Side-chain swaps in a minibinder for a nucleotidyltransferase domain-containing protein

Target sequence: MAGRSARSRLDPVVVDFARRLAGALRLERLILFGSRARGDHLLTSDYDFIIVSPDFEGQPFVQRGLALYDLWEGDAEFDALCYTPAEFERKRRQLGIVQSAVNEGIEVELDRGQRHNRP

Starting binder sequence: MKLSKEELEKIIIEAIEKMKGSENAEILASEGFDFLEEAAKNPEVARRLLKMIRFLMKDDELRKKQ

In silico complex, binder last:
């Protein structure tokens, strides 16, 4: 019983989104939070993400997520709060949504050990 | 849900005032109004903007109350 975890049951659409994000930007962290992470969601509930990338530097905060909708393949909507690594590290040390997402969300595993674009 | 440009503008202004003095208020003040025309015409854009505003307000409230 204890050997099974919620992270092994990630929605395939989330796994696909992570792969597409990693191909489009330097993806450092992807965290699913909200009802989809808690498991008390409806079929129509949004997917809520924290997305961390150095590529957001210099981009207006409100605009960062708009370019990412083309990468999303899910039937339900997604929303994202997009931060640079420096912003993320600062926000996670403060009370707020980022800290809550780090503590209670599901961090989507990235292929960090390989760090290459070949199979 | 469809909101007029004036209703969306009011929501943004009220959010900025509630978060006055915070980083999140500055973000909305500098950027939030850029999307009014598009959001007034496209309910999907409006929903995304409102969702972001709610996250920023909740983030600010959590910081201030705890």
């Amino acid at each position: 019983m204890a050997g099974r975890s919620a992270r092994s049951r990630l929605d395939p659409v989330v796994v696909d989104f992570a792969r597409r994000l990693a191909g489009a930007l330097r993806l450092e962290r992807l965290i699913l939070f909200g009802s989809r992470a808690r498991g008390d969601h409806l079929l129509t509930s949004d997917y809520d993400f924290i997305i961390v990338s150095p590529d957001f530097e210099g981009q207006p905060f409100v605009q960062r997520g708009l370019a990412l909708y083309d990468l999303w393949e899910g039937d339900a909507e997604f929303d994202a709060l997009c931060y640079t690594p420096a912003e993320f590290e600062r926000k996670r040390r403060q009370l707020g949504i980022v800290q809550s997402a780090v503590n209670e969300g599901i961090e989507v595993e990235l292929d960090r050990g390989q760090r290459h674009n070949r199979p | 849900m469809k909101l007029s440009k004036e209703e969306l503008e009011k929501i943004i202004i009220e959010a900025i005032e509630k978060m006055k003095g915070s980083e999140n208020a500055e973000i909305l003040a500098s950027e939030g109004f850029d999307f009014l025309e598009e959001a007034a015409k496209n309910p999907e854009v409006a929903r995304r903007l409102l969702k972001m505003i709610r996250f920023l307000m909740k983030d600010d409230e959590l910081r201030k109350k705890q």

Every structure and binding effect described here comes from computation, and none is measured.

Q: What do E31I, M52Q and L62A do to the starting binder, the first parent sequence?

A: The candidate is predicted to bind about as tightly, so the parent stays. I31, in helix 2, gives up glutamate's hydrogen bonds to the backbone of target F61 and V62. In helix 3, Q52 trades packing on those residues for a hydrogen bond to the backbone of target A80, and A62 loses touch with target G96 and I97. Gains and losses may cancel.

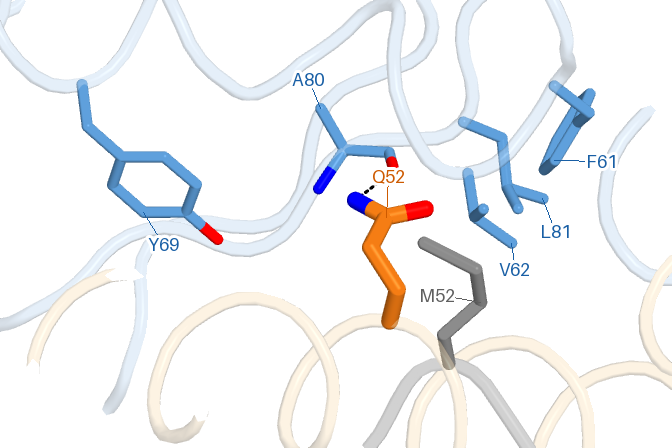
M52Q near target F61, V62 and A80, with the old side chain gray, the new one orange and target residues blue. These views use one predicted model apiece and draw its polar contacts as dashes; the discussion ignores those that don't recur across predictions.

Q: How does N24T fare together with E31F?

A: Predicted binding is weaker. In the parent sequence, N24 only grazes target K91, while E31 lies against target P60, F61 and V62. The candidate has no reliable modelled placement, so its contacts cannot explain the result.

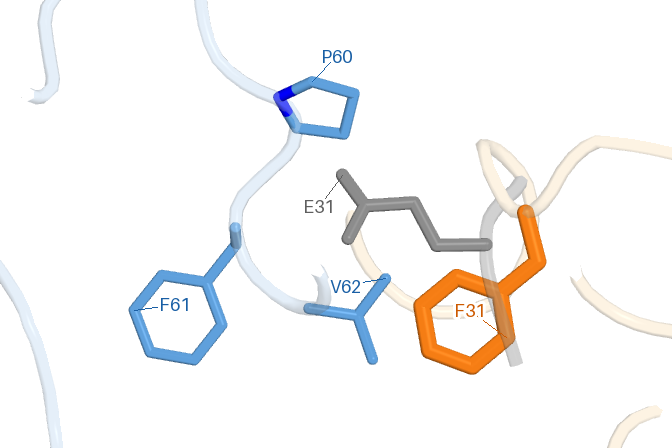
E31F beside target P60, F61 and V62.

Q: And E31F alone?

A: It too is predicted to bind more weakly, again without a trustworthy structure. This swap is therefore enough to do harm, perhaps because a rigid ring fits poorly where glutamate meets the target's backbone.

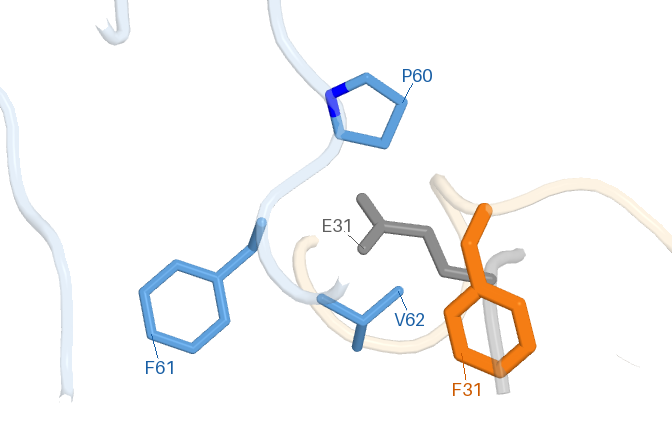
The single swap E31F with target P60, F61 and V62.

Q: What follows from R48H and M52V, both in helix 3?

A: This candidate is predicted to bind more tightly and becomes the parent sequence. R48 rested on target Y69. H48 hydrogen-bonds to that tyrosine and to the backbone of target V62, and packs against target G65 and L66. V52 keeps methionine's contacts with target F61 and V62. A compact polar ring plausibly suits this spot, though neither swap is tested alone.

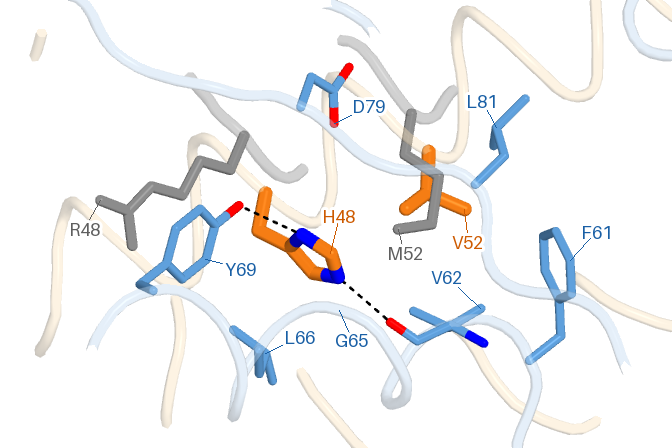
R48H and M52V among target F61, V62, G65, L66 and Y69.

Q: What happens with E31F, K51A and R54N?

A: The prediction is for weaker binding. F31 touches target P60 and V62 but has no backbone hydrogen bonds. A51 still meets target D79, yet cannot form lysine's salt bridges to target D46 and E77. Binder position 54 has no lasting contact either way. Since E31F already hurts alone, the cost of K51A is uncertain.

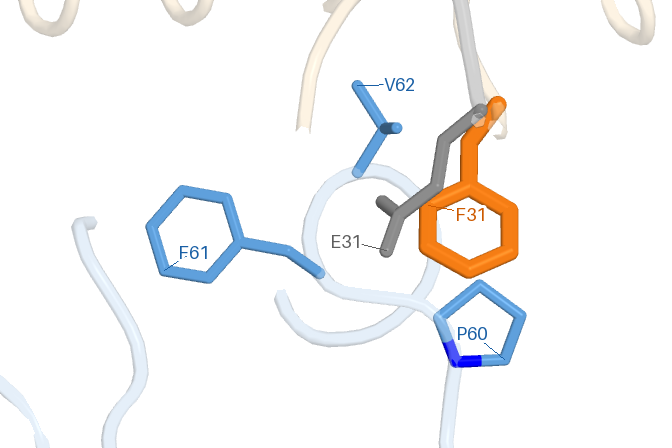
E31F next to target P60, F61 and V62.

Q: What is the effect of D59Y?

A: The binder is predicted to bind more weakly. D59, in helix 3, forms a salt bridge with target K91 and a hydrogen bond to the backbone of target I97. Tyrosine packs on target F33 and I97 but makes neither polar link, and contacts shift elsewhere. The extra packing apparently cannot replace a small acidic group.

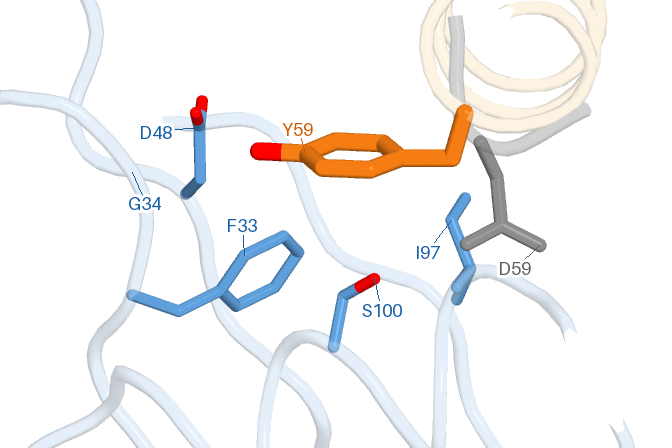
D59Y near target F33 and I97, with the old binder laid onto the new pose.

Q: How about H48F with D59N?

A: Much weaker binding is predicted, and no dependable structure emerges. Phenylalanine cannot make histidine's hydrogen bonds to target V62 and Y69, and asparagine lacks the charge that pairs with target K91. Either change could be responsible.

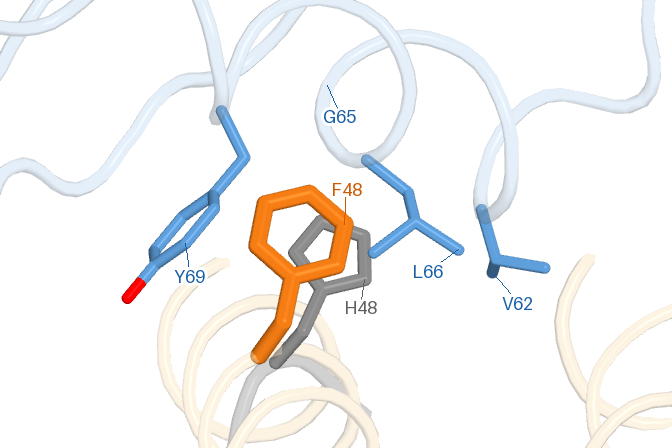
H48F with target V62, G65, L66 and Y69.

Q: Where do D59V and K65Y lead?

A: The candidate is predicted to bind far more weakly. V59 still leans on target I97 but loses both the backbone hydrogen bond and the salt bridge to target K91. K65 only brushed target L95, and Y65 finds no lasting partner. Losing aspartate is the likelier cause, though the swaps are not separated.

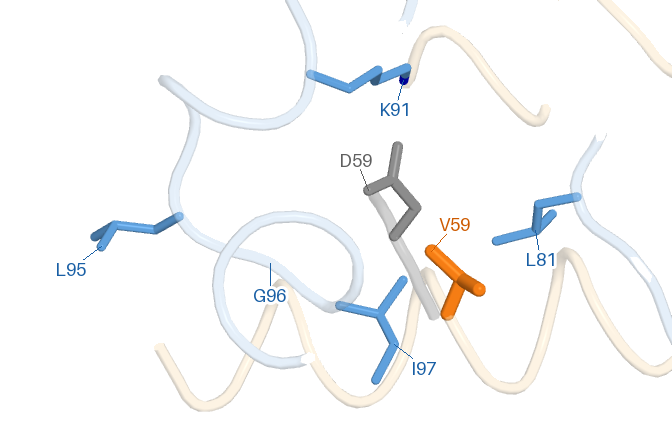
D59V near target K91, G96 and I97.

Q: What do R47K and L62M change?

A: Predicted binding is essentially unchanged, and the parent sequence stays. K47 preserves arginine's salt bridge to target E77, and M62 covers target G96 and I97 as leucine does. Each swap retains the chemistry its site seems to use.

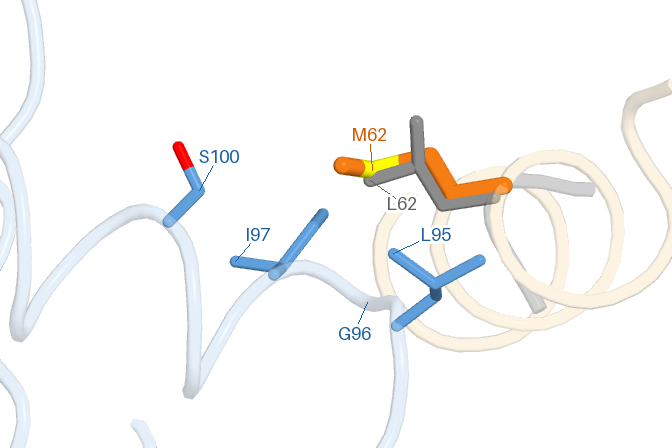
L62M beside target G96 and I97.

Q: How does the binder respond to E31Y and V45M?

A: It is predicted to bind more weakly. Y31 touches only target P60, losing the packing and backbone hydrogen bonds at target F61 and V62. M45, in helix 3, meets target L66 just as valine does. The result echoes E31F, again suggesting a poor site for an aromatic ring.

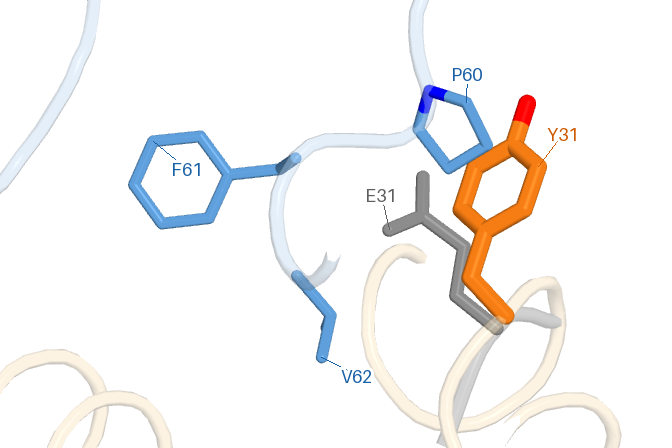
E31Y with target P60, F61 and V62.

Q: What comes of V52S and L62F?

A: Binding is expected to weaken. The small, polar S52 keeps contact with target V62 but loses target F61. Binder F62 still touches target G96 but exchanges target I97 for S100. Both swaps give up a hydrophobic partner, so either may contribute.

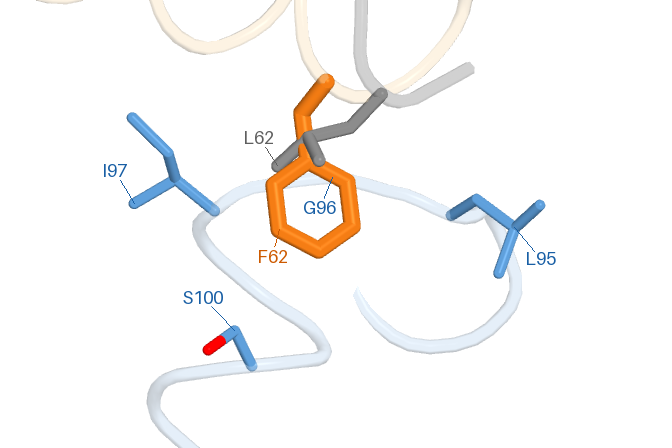
L62F near target G96, I97 and S100.

Q: What does F35L do in helix 2?

A: The candidate is predicted to bind more tightly and is the new parent sequence. Phenylalanine packs on target V62, Q63 and L66, whereas leucine here touches just the first two. The contacts do not explain the gain, though a smaller hydrophobic side chain may settle more easily against this target helix.

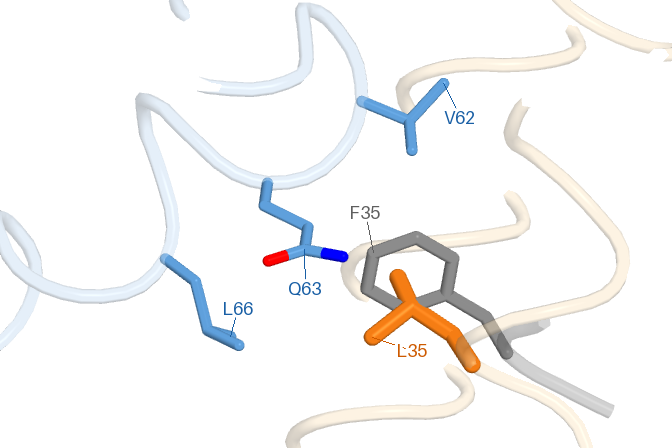
F35L against target V62, Q63 and L66.

Q: Do E17D and E31Q make a difference?

A: Predicted binding stays about level, so neither is kept. Binder position 17, in helix 1, has no lasting target contact. Q31 preserves the hydrogen bonds to the backbone of target F61 and V62, which suggests that this position does not need a negative charge.

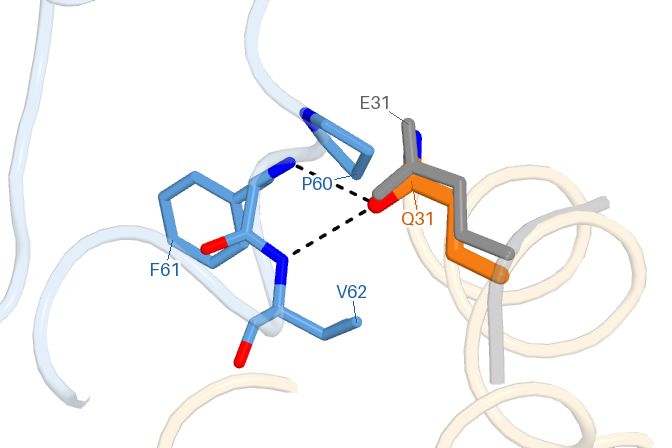
E31Q beside target P60, F61 and V62.

Q: What results from E9K, V52Q and M57I?

A: Tighter binding is predicted, and all three enter the parent sequence. Q52 exchanges packing on target F61 and V62 for a hydrogen bond to the backbone of target A80, which its longer, amide-tipped side chain can reach. Binder positions 9 and 57 make no lasting target contact before or after. The new bond may help, but no swap is isolated, and Q52 also appeared in the first candidate without a net gain.

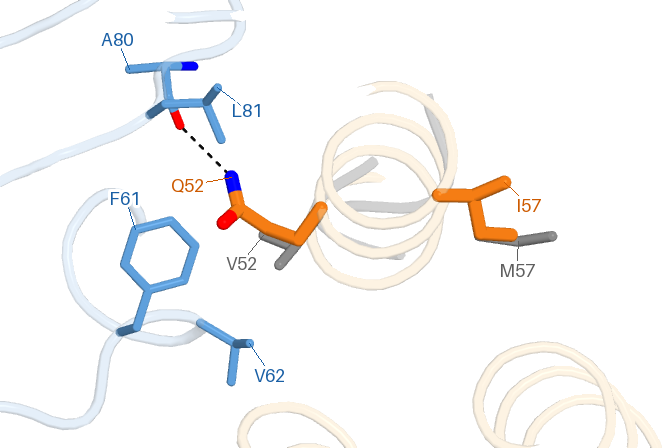
V52Q and M57I with target F61, V62, A80 and L81.

Q: What about L62H?

A: The candidate is predicted to bind more weakly. Histidine keeps target G96 but loses target I97, and the salt bridge from binder E23 to target K91 disappears. Alanine also lost I97 in a candidate that held level, so the trouble may be ring shape, as with phenylalanine, more than that one contact.

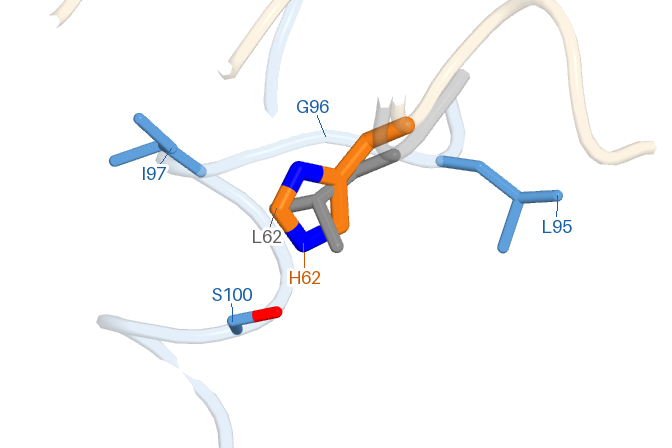
L62H near target L95, G96 and I97.

Q: How do L56E and D59N fare together?

A: Predicted binding falls sharply. L56, in helix 3, packs on target F61, and glutamate loses that contact. N59 keeps aspartate's packing and backbone hydrogen bond with target I97. A charge beside the target's phenylalanine may be costly, but D59N also featured in an earlier large drop, so both swaps are suspect.

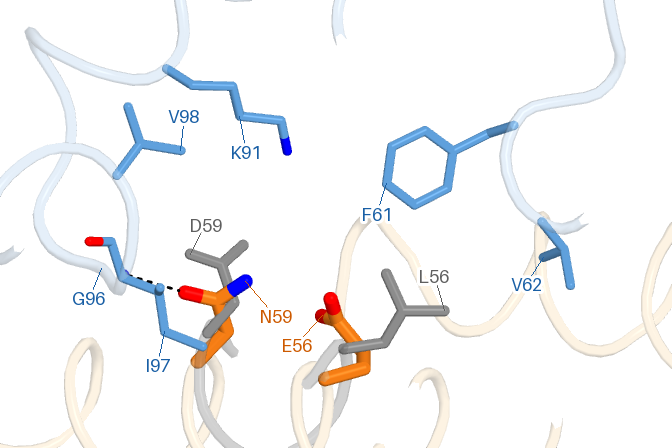
L56E and D59N with target F61, K91 and I97.

Q: What happens with D34Q, L35Y and K51H?

A: The binder is predicted to bind more weakly. Its position 34 only skims the target either way. Y35 gains hydrogen bonds to target Q63 and touches target V62, but leaves target L66, which leucine contacts in this parent sequence. H51 hydrogen-bonds to target D79 but loses lysine's salt bridge to target D46. The new bonds evidently do not compensate for what the swaps cost together.

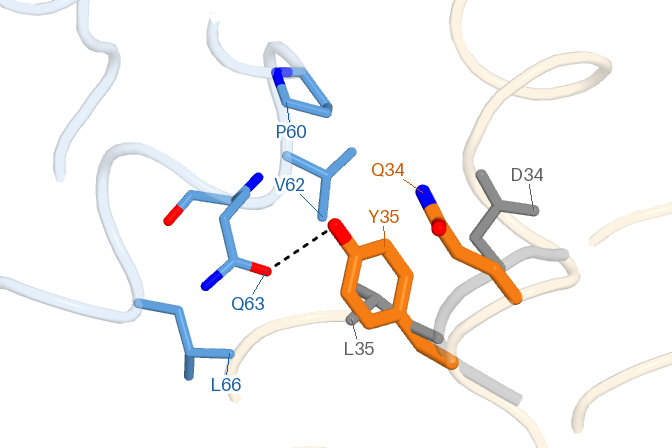
L35Y and D34Q near target P60, V62, Q63 and L66.

The best design carries E9K, F35L, R48H, M52Q (by way of valine) and M57I. It is predicted to bind far more tightly than the starting binder, with a confidently modelled interface.

Final binder sequence: MKLSKEELKKIIIEAIEKMKGSENAEILASEGFDLLEEAAKNPEVARHLLKQIRFLIKDDELRKKQ

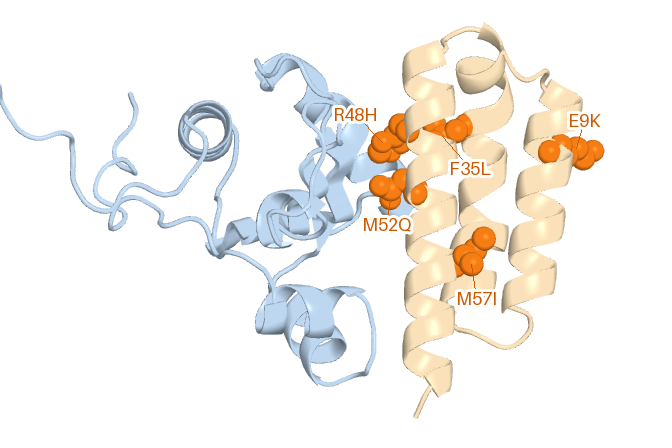
The final complex, with the target pale blue, the binder pale orange and side chains that differ from the start as orange spheres.

Around target F61, V62, L66 and Y69, the predictions favor hydrophobic packing combined with well-placed hydrogen bonds. That means binder I27, L35, V45 and L56 for packing, histidine at 48, and glutamate or glutamine at 31 to meet the target's backbone. Glutamine at binder position 52 reaches the backbone of target A80.

Binder F55, never swapped, lies against target F33, D48, D79, L81 and I97. Near target G96 and I97, the predictions favor aspartate at binder position 59 and leucine or methionine at 62. The favored designs also pair opposite charges: arginine or lysine at binder 47 with target E77, binder K51 with target D46, and binder E23 with target R90 and K91.

The predictions argue against rings at binder positions 31, 35, 59 and 62. On less direct evidence from combined swaps, they also discourage a charge at 56, or removing the hydrogen bonding at 48 or the positive charge at 51.